The target is glycine cleavage system protein H from Bdellovibrionales.

Target sequence: MDDVITYMGYEWILSEEDGVITVGINDDGLDEFAEILSIALPEEDEIVTPDGICGELETDQGPMNLYSPLKGRVIEVNEAVVENPSLVLEDCYGDGWLFKIEADRVEDVERLARASSSDDDDSEEAPDDDQD

Starting binder: SSKEIEDLVYAVLRAMGFLPREISEEFIEIRRKYQERMWGLSEEEQRKEYIKMYREMLELGEKYKDNEAVRKAMKISRELIEILEAQ

In silico complex, binder last:
Amino acid sequence: MDDVITYMGYEWILSEEDGVITVGINDDGLDEFAEILSIALPEEDEIVTPDGICGELETDQGPMNLYSPLKGRVIEVNEAVVENPSLVLEDCYGDGWLFKIEADRVEDVERLARASSSDDDDSEEAPDDDQD
Amino acid sequence: SSKEIEDLVYAVLRAMGFLPREISEEFIEIRRKYQERMWGLSEEEQRKEYIKMYREMLELGEKYKDNEAVRKAMKISRELIEILEAQ
């Protein structure tokens, strides 16, 4: 996933414009459970903190925490997934998005992307350009 | 080996997601402490810091080992230490 950041192993983060990020559950997170019974999202205008728990998915494997990756303000929540949690399972990167945060500092979005890259430890293999 | 380590790191983080809030925050605090210490270090120095971090997480996990998600995170953390020490 070239354009998304992985956070806490199961959240995807998409950097929008003007320091806004969108948060959802990634493929690996969906492998941890089969059903979502309910979703508790943060409230609009709620202030969130780095690594702060701001919501929860109630799953068949137990409650799973939702985290904010940075300091900011929740500016939008996806009420459709609250009404129909199966959207997360059906389209986790699209209609299954969860909430959007306006970061207090745009550089925190950049730090988040760099931290994800460092955690991935990208061992690039050199291209094979030996052609006879 | 690098991909294997990456996969296990993410597996620990996913297991932490199912921890009760209070317990999860204790593990996250350990992770944050070591992430701050690692910036600017060489790869070899970072490897040593990761080993220390996962050992600290195992120590914390002993207090909560009745919890299934803690046991899962501890199992993965032990595997990570083994791989990192073999480097």
């Amino acid at each position: 996933m070239d354009d998304v950041i992985t956070y806490m192993g199961y959240e995807w983060i998409l950097s929008e414009e003007d320091g806004v990020i969108t948060v959802g559950i990634n493929d690996d997170g969906l492998d941890e459970f089969a059903e979502i019974l309910s979703i508790a999202l943060p409230e609009e205008d709620e202030i969130v903190t780095p690594d702060g728990i701001c919501g929860e998915l109630e799953t068949d494997q137990g409650p799973m925490n939702l985290y904010s990756p940075l300091k900011g303000r929740v500016i939008e929540v996806n009420e459709a997934v609250v009404e129909n949690p199966s959207l997360v399972l059906e389209d986790c990167y699209g209609d299954g998005w969860l909430f959007k945060i306006e970061a207090d500092r745009v550089e925190d979005v950049e730090r988040l992307a760099r931290a994800s890259s460092s955690d991935d430890d990208d061992s690039e293999e050199a291209p094979d350009d030996d052609q006879d | 080996s690098s991909k294997e380590i990456e996969d296990l790191v993410y597996a620990v983080l996913r297991a932490m997601g199912f921890l009760p809030r209070e317990i999860s925050e204790e593990f996250i605090e350990i992770r944050r402490k070591y992430q701050e210490r690692m910036w600017g270090l060489s790869e070899e120095e970072q490897r040593k810091e990761y080993i220390k971090m996962y050992r600290e997480m195992l120590e914390l996990g002993e207090k909560y080992k009745d919890n299934e998600a803690v046991r899962k995170a501890m199992k993965i953390s032990r595997e990570l230490i083994e791989i990192l020490e073999a480097q």

All structures and binding effects described here are computed predictions, with nothing measured in a laboratory.

## Trial 1: Positions 6 and 18

The binder changes E to K at position 6, which grazes target D119, and F to Q at position 18, which rests against target E32 and Q61 through M64. It is predicted to hold on far more loosely than the starting design, which remains the current lead. No reliable bound arrangement emerges, possibly because polar glutamine replaces the ring poorly.

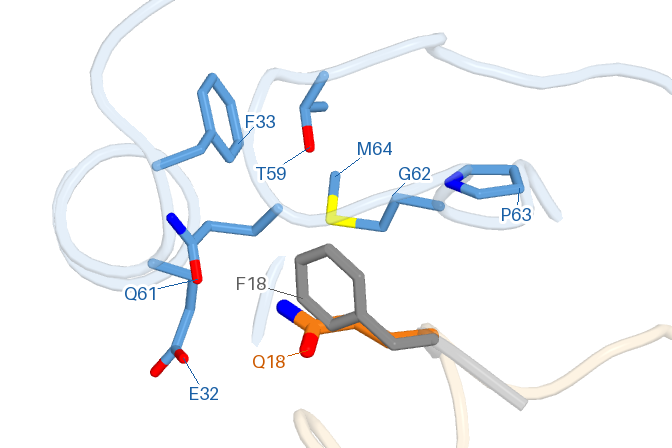
F to Q at position 18, overlaid on the earlier pose near target E32 and M64, with the old side chain gray, the new orange and the target blue. Dashes in these pictures mark polar contacts in a single prediction; the text goes by what most predictions agree on, which may be fewer bonds.

## Trial 2: Positions 16 and 18

M to L at position 16, which brushes target N65 and Y67, accompanies F to M at position 18. The modelled binder likely binds as before. In a shifted pose, M18 still reaches target E32, Q61 and M64, suggesting that a flexible hydrophobic chain can replace the ring.

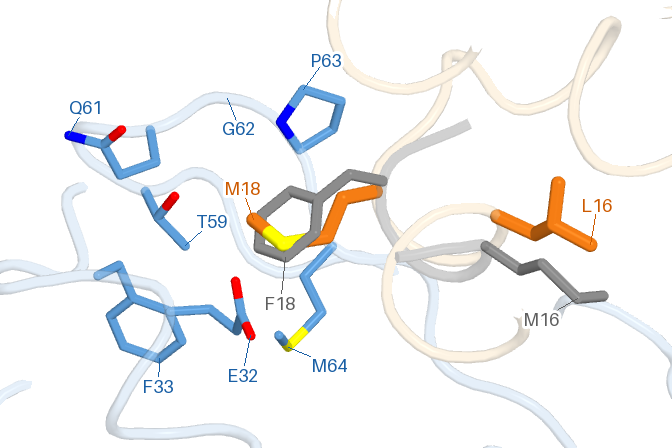
F to M at position 18 and M to L at 16, with target E32, Q61 and M64.

## Trial 3: Positions 14 and 31

Binder R14 forms salt bridges with target D28 and E32, while R31 skims target M8 and D51. R to Y at position 14 plus R to W at position 31: a far worse predicted binder. No dependable pose results, and either lost charge or added bulk could be responsible.

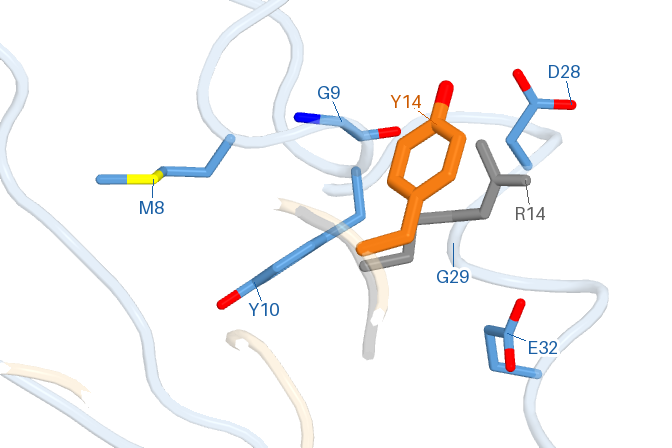
R to Y at position 14, overlaid on the earlier pose near target D28 and E32.

## Trial 4: Positions 6 and 21

E to K at position 6, near target D119, returns with R to Y at position 21, which hydrogen-bonds to the backbone of target I53. The complex is predicted to form about as readily. Y21 loses that bond, but the binder shifts, and new bonds from K6 and R32 to the target backbone at S116 and P50 may compensate.

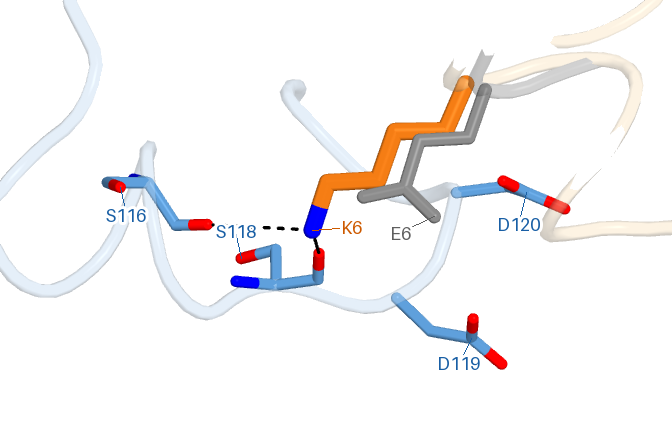
E to K at position 6, with target S116 and D119.

## Trial 5: Positions 2 and 10

S to Y at position 2, off the interface, joins Y to N at position 10, which lies against target T6 and G9. In predicted binding, the result is superior to the current lead, and both mutations carry forward. N10 keeps only target G9, while binder R31 settles against target M8. These contacts do not clearly explain the gain.

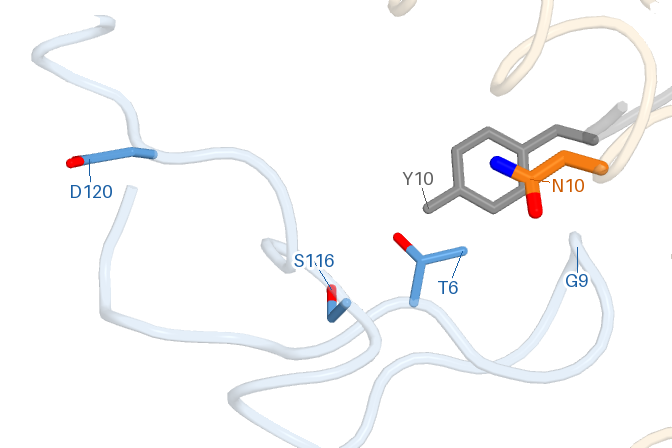
Y to N at position 10, with target T6 and G9.

## Trial 6: Positions 21 and 35

Next come R to D at position 21, the partner of target I53, and Q to S at position 35, which grazes target D51. Predicted affinity goes down. D21 only brushes target N65, and S35 has no lasting contact. Aspartate is probably too short to cover I53 as arginine and tyrosine do.

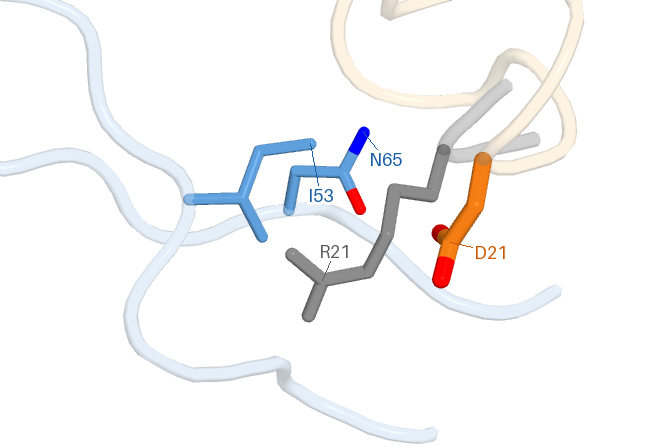
R to D at position 21, with target I53 and N65.

## Trial 7: Positions 10 and 13

N to K at position 10 and L to Y at position 13 alter residues touching target G9 and M8, respectively. The binder is expected to hold on more loosely than the current lead. Y13 still meets M8, but K10 only skims target G9 and D28, so the larger side chains may fit less well.

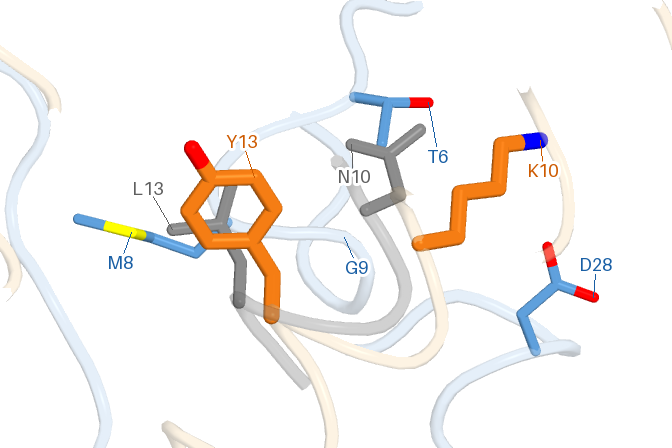
L to Y at position 13 and N to K at 10, with target M8 and G9.

## Trial 8: Positions 24 and 35

S to D at position 24, which hydrogen-bonds to target Y67, comes with Q to L at position 35, near target D51. The modelled binder likely binds tighter and becomes the current lead. D24 keeps the bond and nestles against target I53 and Y67, while L35 makes no lasting contact. The closer fit may help, though neither mutation is tested alone.

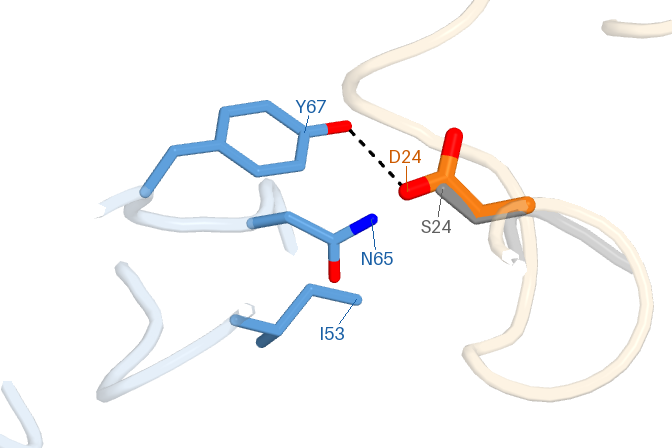
S to D at position 24, with target I53, N65 and Y67.

## Trial 9: Positions 14 and 31

Binder R14 pairs with target D28 and E32, and R31 now just grazes target M8. R to H at both positions 14 and 31: a much worse predicted binder. H31 still grazes M8, and H14 hydrogen-bonds to target G9 and E32 but forms no salt bridge. Mostly neutral histidine probably cannot supply the charge this acidic target favors.

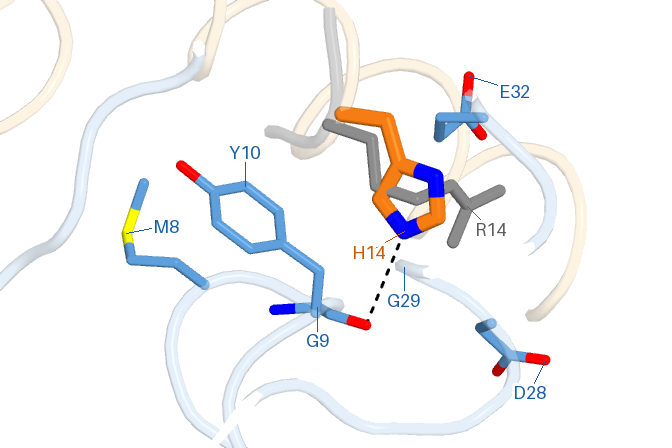
R to H at position 14, with target G9, D28 and E32.

## Trial 10: Positions 16 and 18

M to Y at position 16, beside target N65 and Y67, joins F to L at position 18, on the target patch around M64. The complex is predicted to form far less readily, with no reliable pose. Since methionine is tolerated at 18, either leucine's branched shape or the bulky Y16 may be at fault.

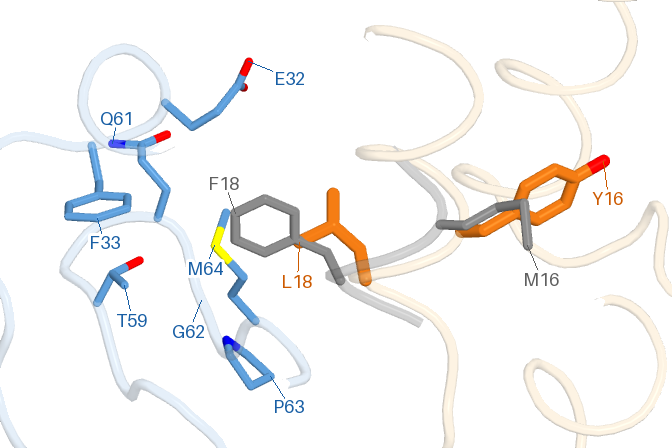
F to L at position 18 and M to Y at 16, with target Q61 and M64.

## Trial 11: Positions 19 and 50

L to M at position 19 changes a loop residue whose backbone bonds to target N65, and Y to R at position 50 changes one without a stable partner. For predicted binding, this beats the current lead, and both mutations stay. The pose shifts, but M19 keeps the same bond and R50 gains no contact, leaving the improvement unexplained.

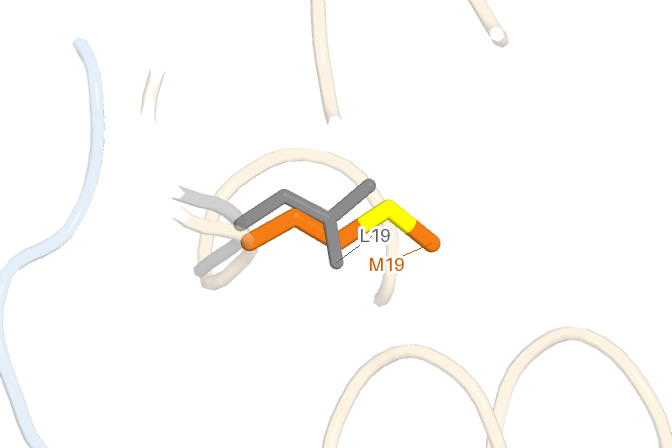
L to M at position 19, with no target residue close enough to draw.

## Trial 12: Positions 14 and 28

R to Q at position 14, salt-bridged to target E32, accompanies I to H at position 28, which sits against target M8, D51 and Y67. Predicted affinity drops. H28 keeps those neighbors and bonds to Y67, but Q14 loses the salt bridge and binder D24 loses a bond to target N65. The losses plausibly outweigh the gain.

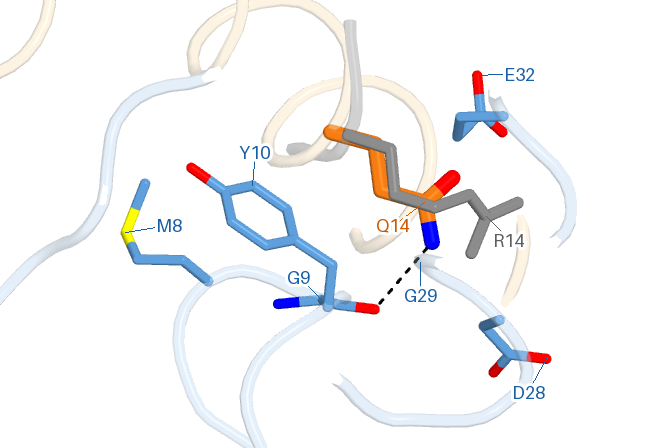
R to Q at position 14, with target G9, Y10 and E32.

## Trial 13: Positions 18 and 39

F to N at position 18, facing target M64, joins W to S at position 39, which has no stable contact. The binder is predicted to grip far more loosely than the current lead. S39 stays unengaged, and N18 makes only a bond to the backbone of target P63, apparently a poor trade for hydrophobic coverage.

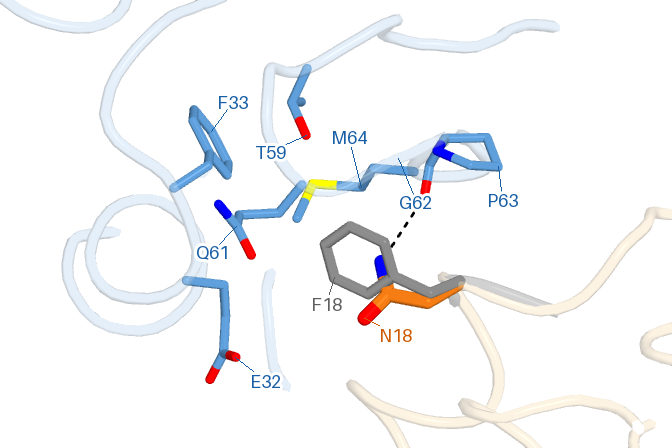
F to N at position 18, with target P63 and M64.

## Trial 14: Positions 39 and 50

W to K at position 39 and R to Y at position 50 both alter residues without steady partners. The modelled binder likely binds as before, and neither replacement engages the target. Restoring Y50 at no apparent cost suggests that M19 drives the gain in trial 11.

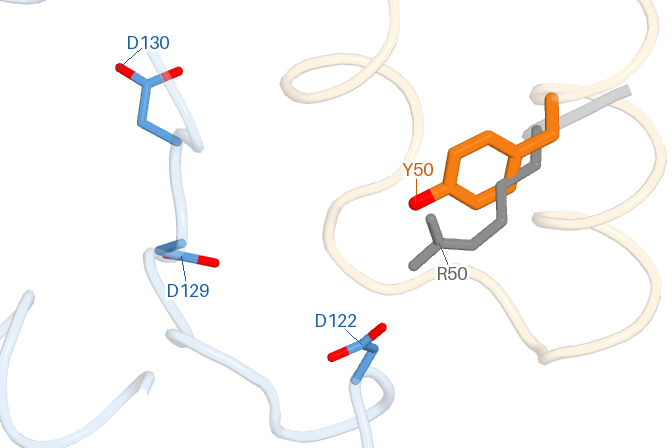
R to Y at position 50, with target D122, D129 and D130.

## Trial 15: Positions 36 and 39

Neither binder E36 nor W39 touches the target consistently. E to Q at position 36 plus W to F at position 39: essentially no change in predicted binding. The pose shifts, but both residues stay unengaged, which probably explains the tolerance.

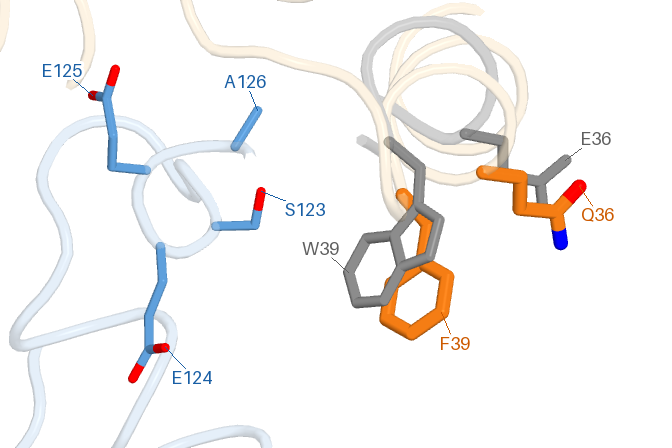
W to F at position 39 and E to Q at 36, with target S123 through A126.

## Trial 16: Positions 14 and 32

R to K at positions 14 and 32 replaces the salt-bridge partners of target E32 and D51, respectively. The complex is expected to form about as readily. K14 keeps its bridge, while K32 only brushes target P50 and D51. Positive charge, more than arginine itself, seems to matter at 14.

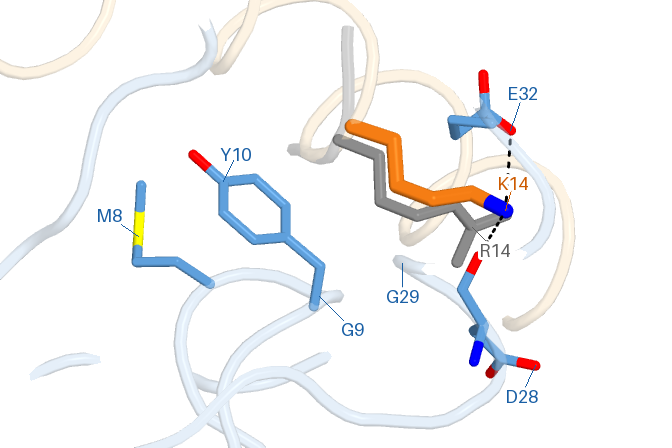
R to K at position 14, with target Y10 and E32.

## Trial 17: Positions 31 and 36

R to T at position 31, which skims target M8, comes with E to Q at position 36, off the interface. In predicted binding, this is far inferior to the current lead. The pose shifts, and neither new residue has a steady contact. Q36 is tolerated in trial 15, so suspicion falls on losing R31, although its faint contact cannot explain so large an effect.

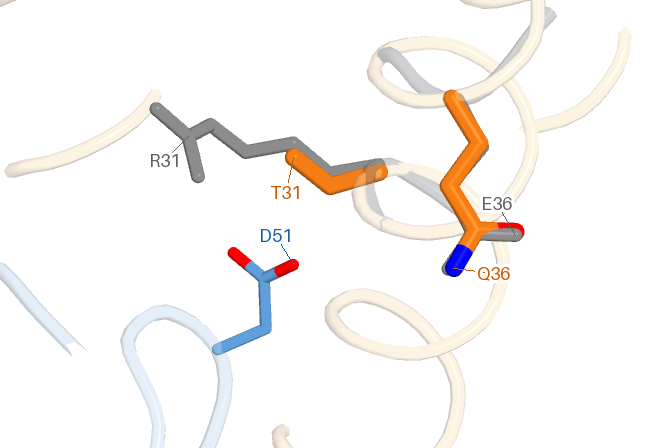
R to T at position 31 and E to Q at 36, with the old binder overlaid on the new pose near target D51.

## Trial 18: Positions 9 and 18

V to I at position 9, which has no stable contact, joins F to R at position 18, against target E32 and M64. Predicted affinity falls. I9 stays unengaged, while R18 touches M64, forms a salt bridge with E32 and bonds to the target backbone at Q61 and P63. Even these polar links seem unable to replace the ring.

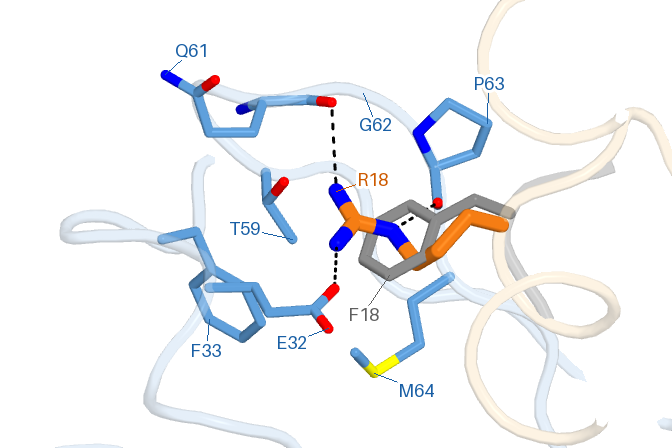
F to R at position 18, with target E32, Q61, P63 and M64.

## Trial 19: Positions 28 and 43

I to T at position 28, which spans target M8, D51 and Y67, accompanies E to N at position 43, off the interface. The binder is predicted to hold on more loosely than the current lead. T28 reaches only D51, and binder D24 loses its bond to target N65. Threonine is probably too small for this site.

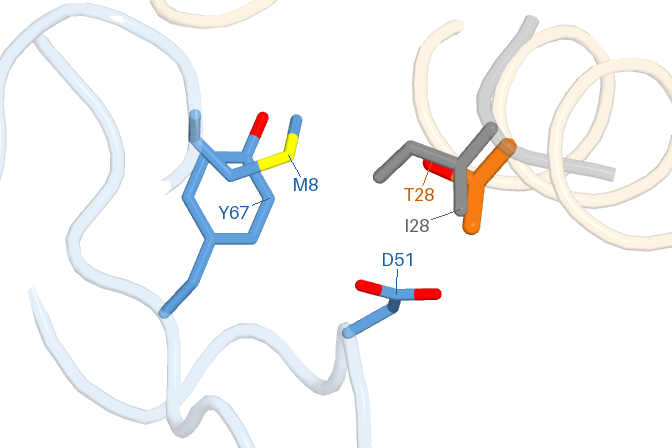
I to T at position 28, with target M8, D51 and Y67.

## What the predictions favor

The best design comes from trial 11 and is predicted to bind far better than the start. It carries S to Y at position 2, Y to N at 10, L to M at 19, S to D at 24, Q to L at 35 and Y to R at 50.

Final binder: SYKEIEDLVNAVLRAMGFMPREIDEEFIEIRRKYLERMWGLSEEEQRKERIKMYREMLELGEKYKDNEAVRKAMKISRELIEILEAQ

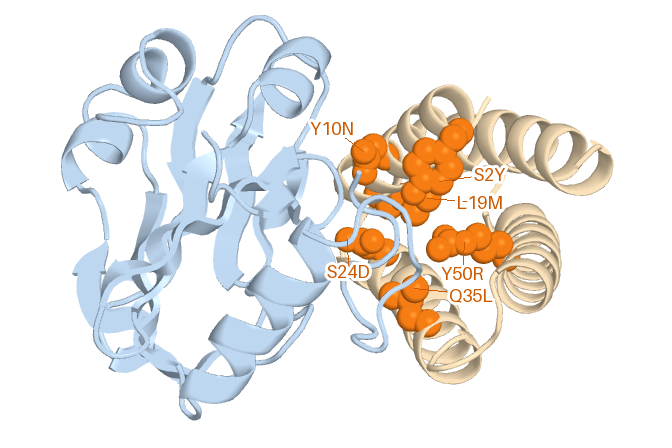
The final complex, with the target pale blue, the binder pale orange and the mutated side chains as orange spheres.

Because the mutations come in pairs, preferences at single positions are inferences. On the binder's first helix, the predictions favor arginine or lysine at 14 to pair with target E32, and phenylalanine or methionine at 18 to cover the patch around target M64. Binder N10 and L13 suit target G9 and M8, while the backbones of G17 and M19 hold target N65.

On the second helix, they favor a large side chain at 21 over target I53, aspartate at 24 beside target Y67, isoleucine at 28 across target M8, D51 and Y67, and arginine at 31. Every trial replacing that arginine fares far worse, so it may share the blame in trials 3 and 9. The changes to avoid are neutral residues at 14, polar ones at 18, short ones at 21 or 28, and the loss of R31.